# Editing a minibinder against a cyanobacterial cupin

A protein surface that mixes oily side chains with charged and polar ones asks two things of a binder. It has to cover the hydrophobic parts, and it has to offer partners to the polar groups it takes out of water. This site, on a cupin domain-containing protein from Cyanobacteriota, has that mixture: its strands and loops carry methionine, leucine and valine alongside histidine, lysine and arginine.

The target sequence is: MTHPTQLETASNQQVPAAETTPASLSVQLKDQIDYSKPGVTRKVLIKNQTSSFMLMCITAGTVLPEHTAPRNVSLTILEGYGCLTIEDKEVRLEAGVFVYMPANTPHSLRADENLAFLHT

The starting design is a helical minibinder of 94 residues: MERWQRRLVRAAQRLLRRLSRRKRRRARRLFRRLARALRRVRGGDPSAEAEVEAAYDGLLDELSGEPAFDHFFFMAVDFQDPSEIIELIERILQ

Predicted structure:
């Protein structure tokens, strides 16, 4: 099991207390995937004032109704199958699919199988 | 609030009412803890991030797999402004 290591220089007083963020990070994302909790879970890889990199794990059968995000987002699918509906267009989700949505784009998601993706 | 946010709040409120009294009290306590931690983060206290994560994880333990809360957990990833998350929590607890 690979997890972020504590190689960062922690002299910066502005580093969040709960977040362990090394100066650089390398992780095999597939080793971090975890479907043990039903529904939606996430693991924080990098989160700071300007960046958000999260591993999302969504179990089969989960449906996320239409909503918007107030920021630009992207999804990079690592494994699984599902459908992302962006406004009126359906996008089939499978390993290797990359999706970018500008802020305030309505979208909904259905996981047909356990689905894991990098969310930024 | 947007229309989808109002729908999320109503669905979450209905699910909370269906929980056992003990589980509902625990969930409400965790939501309040999350909101308090988010207010501290908004006020410039970075040490509160640990409490945000702990409360969030506690809510996952209690409520993951429930549709309205899965929606809440997903949208919370998209919102970087604590104020919007705090407002949703306050309305869910009404």
């Amino acid at each position: 099991m690979t997890h972020p290591t504590q190689l960062e220089t922690a002299s910066n007083q502005q580093v969040p207390a709960a977040e362990t963020t090394p100066a650089s990070l390398s992780v095999q994302l597939k080793d971090q995937i975890d479907y043990s909790k039903p529904g939606v879970t996430r693991k924080v890889l990098i989160k700071n004032q300007t960046s958000s990199f999260m591993l999302m794990c969504i179990t089969a059968g989960t449906v996320l109704p239409e909503h918007t995000a107030p920021r630009n987002v992207s999804l990079t699918i690592l494994e699984g199958y599902g459908c992302l509906t962006i406004e009126d267009k359906e996008v089939r989700l499978e390993a290797g699919v990359f999706v970018y949505m500008p802020a305030n784009t309505p979208h909904s998601l259905r996981a047909d199988e356990n689905l894991a993706f990098l969310h930024t | 609030m947007e229309r989808w946010q109002r729908r999320l709040v109503r669905a979450a409120q209905r699910l909370l009412r269906r929980l056992s009294r003990r589980k509902r009290r625990r969930a409400r306590r965790l939501f309040r803890r999350l909101a308090r931690a988010l207010r501290r983060v908004r006020g410039g206290d970075p040490s509160a991030e640990a409490e945000v994560e702990a409360a969030y994880d506690g809510l996952l333990d209690e409520l993951s797999g429930e549709p309205a809360f899965d929606h809440f957990f997903f949208m919370a990833v998209d919102f970087q402004d604590p104020s919007e998350i705090i407002e949703l929590i306050e309305r869910i607890l009404q």

Each design below makes one edit to the working design, the highest-ranked variant so far, and is compared with it. All structures and all shifts in binding come from computation, and none has been checked by experiment.

## Y to R at position 56

Changing Y to R at position 56, in the binder's third helix, is predicted to weaken binding greatly. The tyrosine rests against target R42. Arginine still reaches that residue, but it brings one positive charge close to another, and repulsion is the likely cost. A new contact between binder M75 and target H67 does not make up for it, and the tyrosine stays.

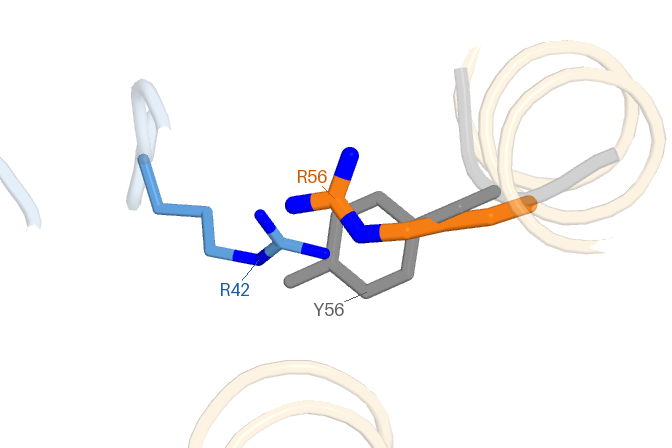
Y to R at position 56 beside target R42, with the old side chain in gray, the new one in orange and the target in blue. Throughout, dashed lines are the polar contacts of just the one model drawn; the text follows the consensus of the predictions, so the two can differ.

## S to R at position 64

With S to R at position 64, in the loop after the third helix, the design ranks lower. Serine makes a hydrogen bond to the backbone of target P38. Arginine bonds instead to target T41 and the V40 backbone, while lying against the positively charged K37. Binder G65 also loses its backbone bond to target P38, and binder D78 and Q80 lose contacts with target R71. The new bonds seem not to repay the like charges and lost contacts, so the edit is dropped.

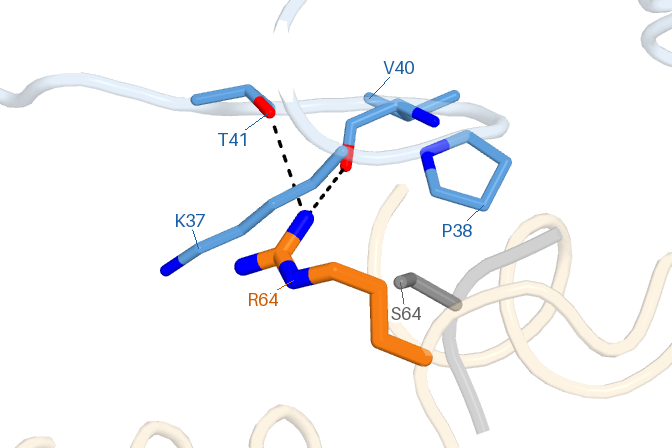
S to R at position 64, with target K37, P38, V40 and T41.

## E to N at position 53

The edit E to N at position 53, in the third helix, is predicted to strengthen binding. Glutamate forms a salt bridge with target R42, whereas the shorter, neutral asparagine only grazes R42 and V44. Binder F74 also loses its contact with target V40. These losses do not explain the gain, but they show that a modelled salt bridge is not always worth keeping. This variant becomes the working design.

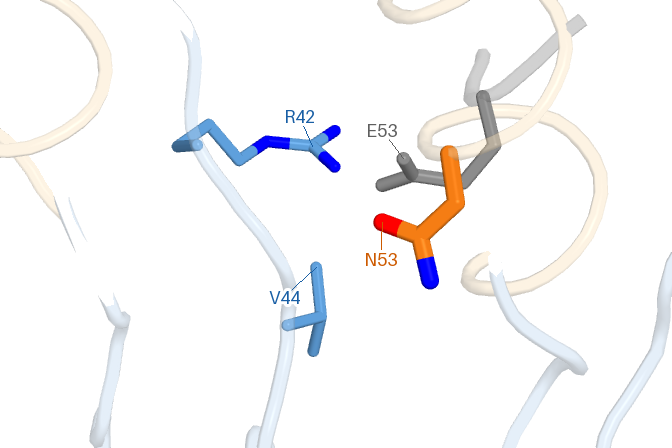
E to N at position 53, with target R42 and V44.

## F to M at position 74

In the fourth helix, F to M at position 74 leaves predicted binding about the same. Phenylalanine sits against target M56, L64, H67 and F117. Methionine keeps the first two and trades the others for H119. A flexible hydrophobic chain can apparently stand in for the ring, but it offers no advantage, so the working design is unchanged.

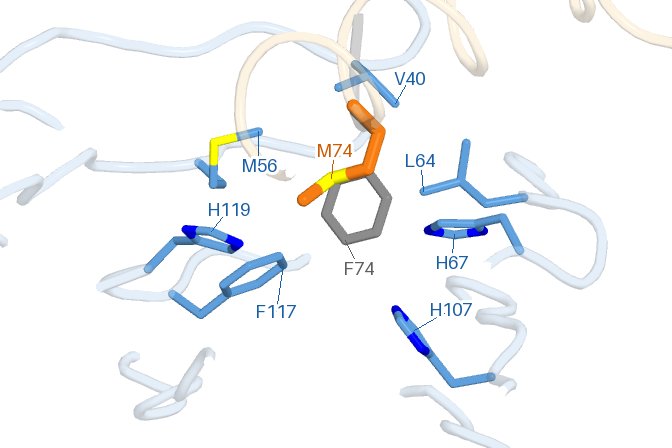
F to M at position 74, among target residues including M56, L64, H67, F117 and H119.

## H to N at position 71

The design with H to N at position 71, also in the fourth helix, is expected to be a weaker binder. Histidine lies against target P65 and H67, while asparagine reaches only P65. Two salt bridges disappear as well, from binder E49 to target K47 and from binder D57 to target R42, and binder S64 touches target P38 without its hydrogen bond. A small amide probably cannot cover the surface that the ring does. Histidine is kept.

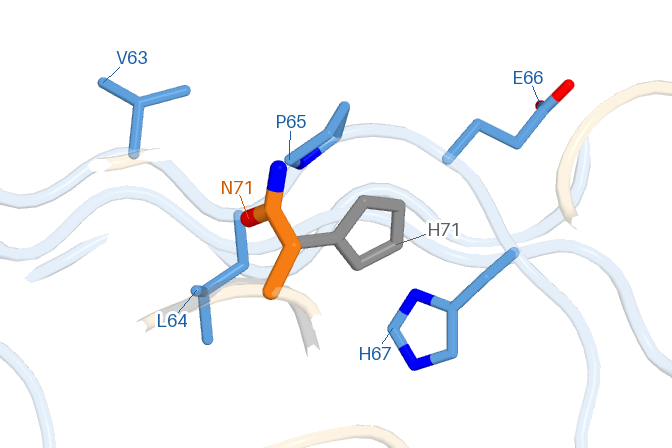
H to N at position 71, beside the target stretch from V63 to H67.

## P to R at position 46

Making the edit P to R at position 46, in the third helix, has little effect on the ranking. Proline has no lasting contact with the target. Arginine reaches target Q49 and hydrogen-bonds to it, and binder Q80 gains a bond to target S52. Such polar contacts may do little more than replace bonds to water. The edit is not carried forward.

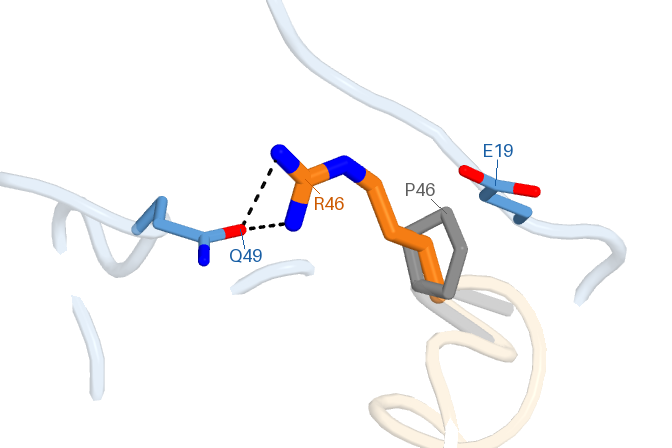
P to R at position 46, with target E19 and Q49.

## S to Y at position 47

One residue along the helix, S to Y at position 47 is predicted to bind about as well as the working design. Neither side chain settles against the target, so the larger ring presumably has nothing to contribute. Serine remains.

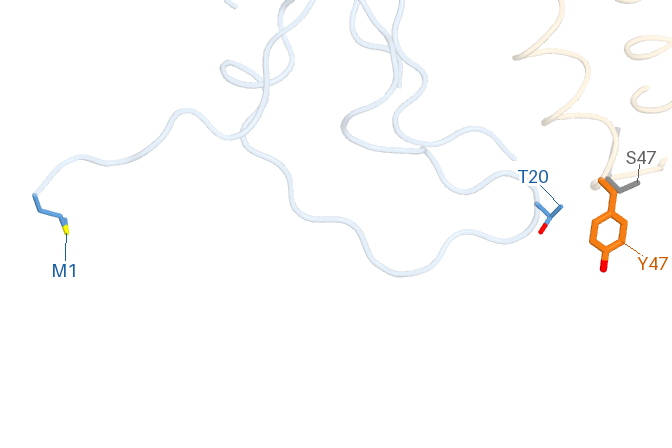
S to Y at position 47, with target M1 and T20.

## F to W at position 74

The design carrying F to W at position 74 is predicted to bind better. Like phenylalanine, tryptophan contacts target L64 and H67, but in this model it exchanges M56 and F117 for H107, S108 and L109. Hydrogen bonds also appear from binder H71 to target H67 and from binder Q80 to target S52.

Since methionine only matches phenylalanine, a reasonable inference is that this spot accepts several hydrophobic shapes and that the broad indole ring fills it best. W74 joins N53 in the working design.

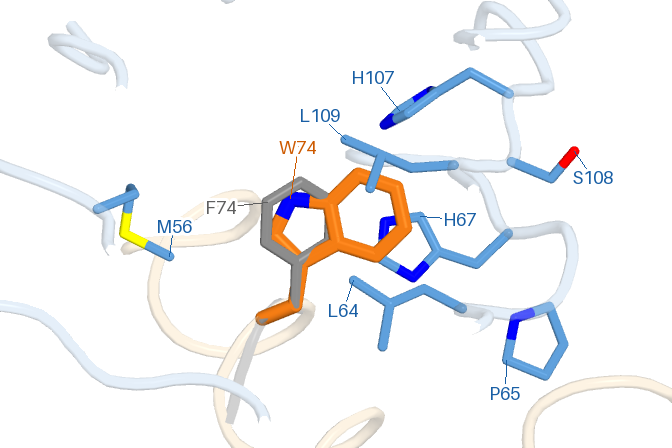
F to W at position 74, among target residues including M56, L64, H67, H107, S108 and L109.

## N to W at position 53

Back in the third helix, N to W at position 53 ranks lower. Where asparagine hardly meets the target, tryptophan presses against target R42, V44, K47 and M54, and the whole binder shifts. Binder M75, D78 and Q80 find new contacts, but the salt bridge from binder E49 to target K47 is lost, as are hydrogen bonds from binder V77 and D78 to target R71 and H67, respectively. The bulk seems to be accommodated at the expense of the wider interface, so asparagine stays.

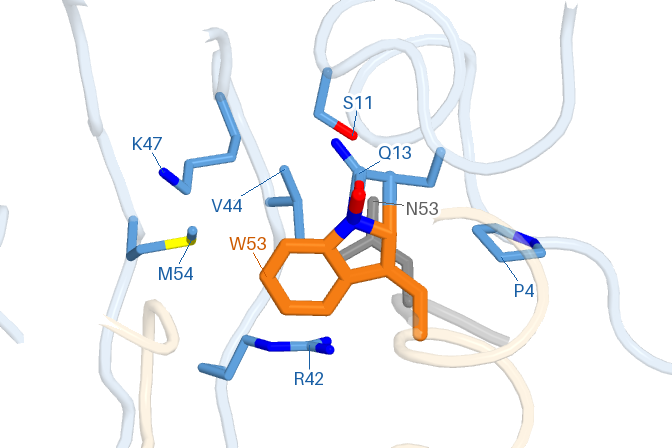
N to W at position 53, with target residues including R42, V44, K47 and M54.

## H to V at position 71

Editing H to V at position 71 is predicted to weaken binding sharply. In the working design, this histidine touches target P65 and H67 and also hydrogen-bonds to H67. Valine keeps only the P65 contact. Binder W74 and D78 both lose contacts with target H107, and binder S64 loses its bond to target P38.

Asparagine and valine both fail to reach target H67, which suggests that the position needs the length and polar ring of histidine. The edit is set aside.

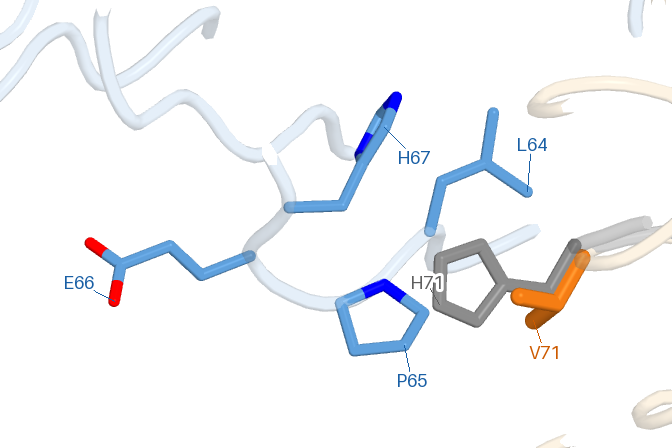
H to V at position 71, with target L64, P65, E66 and H67.

## D to S at position 70

With D to S at position 70, in the fourth helix, the design is expected to be a much weaker binder. Aspartate fits against target G39 and V40 and hydrogen-bonds to the V40 backbone. Serine makes only glancing contact, probably because it is too short to anchor the helix there.

Binder N53, L60 and F73 pick up contacts, but binder D57, S64 and H71 lose their polar links to target R42, P38 and H67, respectively. The working design keeps aspartate.

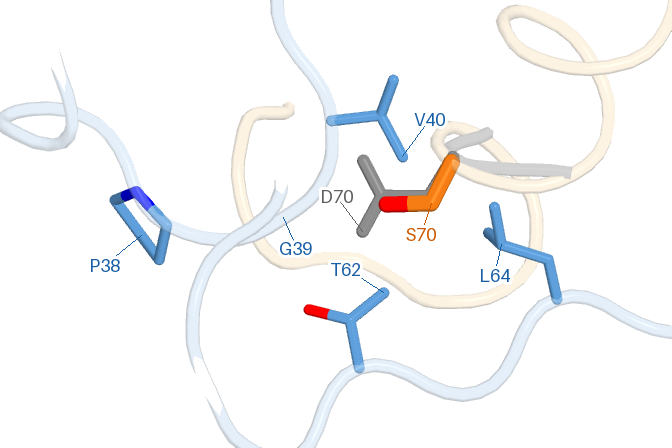
D to S at position 70, with target P38, G39, V40, T62 and L64.

## G to L at position 44

The loop edit G to L at position 44 ranks about level with the working design. Glycine has no stable target contact, and leucine merely brushes target Q49, likely burying too little surface to matter. Glycine is retained.

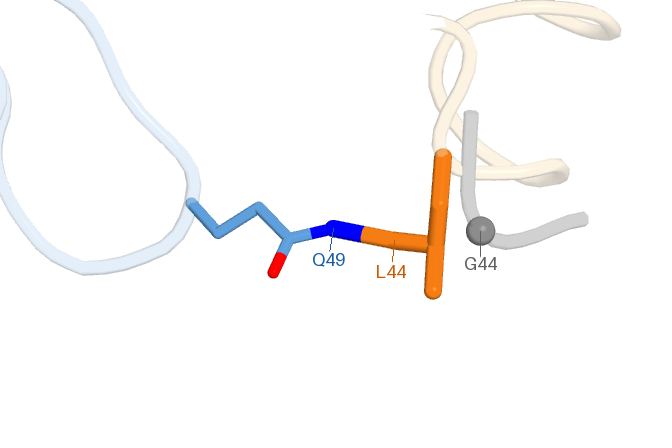
G to L at position 44, with target Q49.

## P to Q at position 46

Predicted binding is essentially unchanged by P to Q at position 46. A faint contact between proline and target T20 gives way to an equally faint one between glutamine and target Q49. Together with the arginine result, this suggests a position on the fringe of the interface. Proline stays.

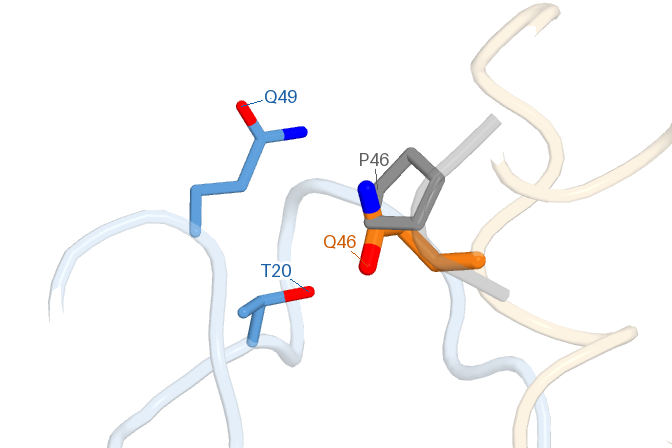
P to Q at position 46, with target T20 and Q49.

## F to Q at position 73

The design with F to Q at position 73, in the fourth helix, ranks about the same. Phenylalanine only skims target V40, while glutamine lies against it and bonds to its backbone. Binder L60 and S64 gain contacts around target K37, but the salt bridge from binder D57 and hydrogen bonds from binder S64 and H71 are lost. The gains and losses may simply cancel, and the edit is not kept.

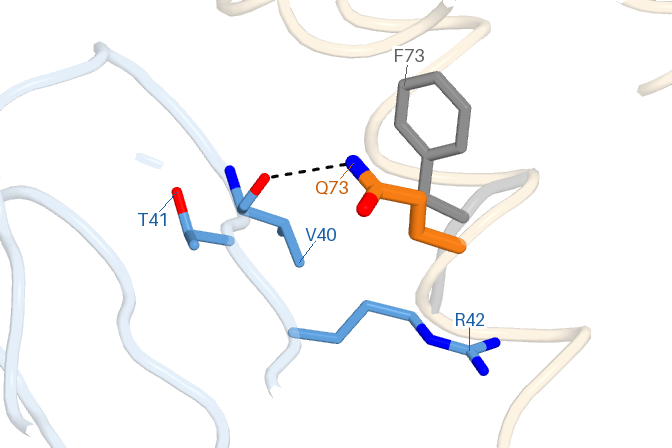
F to Q at position 73, with target V40, T41 and R42.

## S to P at position 64

After the loop edit S to P at position 64, the design is predicted to bind worse. Proline touches target P38 but cannot donate the hydrogen bond that serine makes. Although binder N53 and Q80 gain contacts, binder H71 lets go of target H67 and binder D57 loses its salt bridge to target R42. Arginine and proline both give up the P38 bond, so a small hydrogen-bond donor appears to suit this loop. Serine is kept.

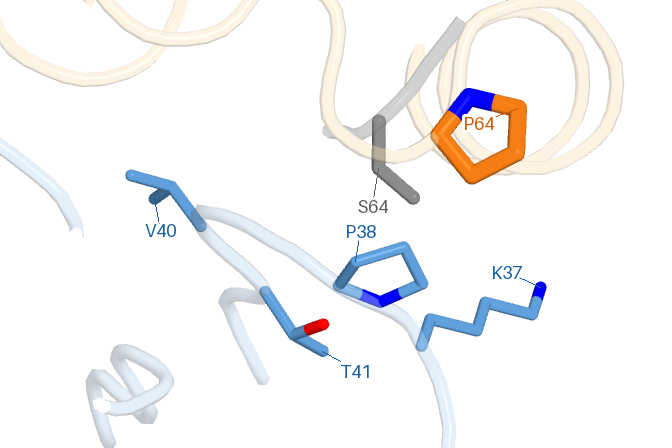
S to P at position 64, with target K37, P38, V40 and T41.

## F to S at position 79

At the end of the fourth helix, F to S at position 79 is predicted to strengthen binding. Phenylalanine rests on target A69 and P70, which serine scarcely reaches. Elsewhere, binder H71 gains a hydrogen bond to the backbone of target P65, and binder F73 settles against target T41 and R42, while binder Y56, H71 and W74 each lose a packing contact. Removing the ring may let the helix seat differently, though the contacts alone do not establish the cause. The edit is carried forward.

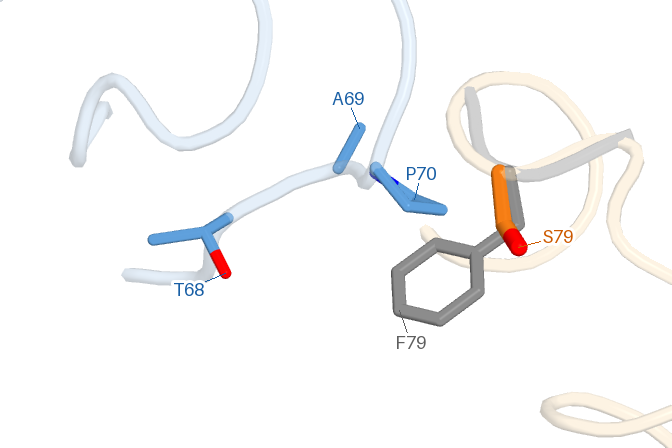
F to S at position 79, with target T68, A69 and P70.

## The combined edits at positions 53, 74 and 79

The best design of the series combines E to N at position 53, F to W at position 74 and F to S at position 79. It ranks far higher than the start, and its interface is predicted with confidence.

Its sequence is: MERWQRRLVRAAQRLLRRLSRRKRRRARRLFRRLARALRRVRGGDPSAEAEVNAAYDGLLDELSGEPAFDHFFWMAVDSQDPSEIIELIERILQ

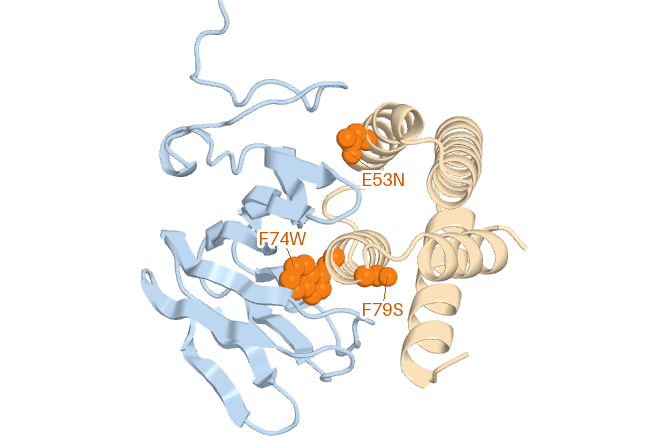
The whole final complex, with the target in pale blue, the binder in pale orange and the side chains that differ from the start as orange spheres.

## What this target wants from a binder

The predictions favor an interface built around the binder's fourth helix. Position 74 does best with a large aromatic side chain: in the final model, tryptophan lies against target M56, L64, H67, F117 and H119, with binder V77 covering target M54 and M56 nearby. Position 70 favors aspartate, which bonds to the target V40 backbone, and position 71 favors histidine, which engages target P65 and H67. Binder D78 bonds to target H67, H107 and H119, although no edit tests its importance.

Outside that helix, the models favor a small donor such as serine at position 64, and tyrosine over arginine at 56. Binder E49, D57 and D61 pair with target K47, R42 and K37, respectively. Modest, neutral polar residues rank best among those tried at 53 and 79, while the edits at 44, 46, 47 and 73 make little difference.

The predictions argue against placing positive charge beside target R42 or K37, shortening the side chains at 70 and 71, putting proline at 64, or using bulky rings at 53 and 79.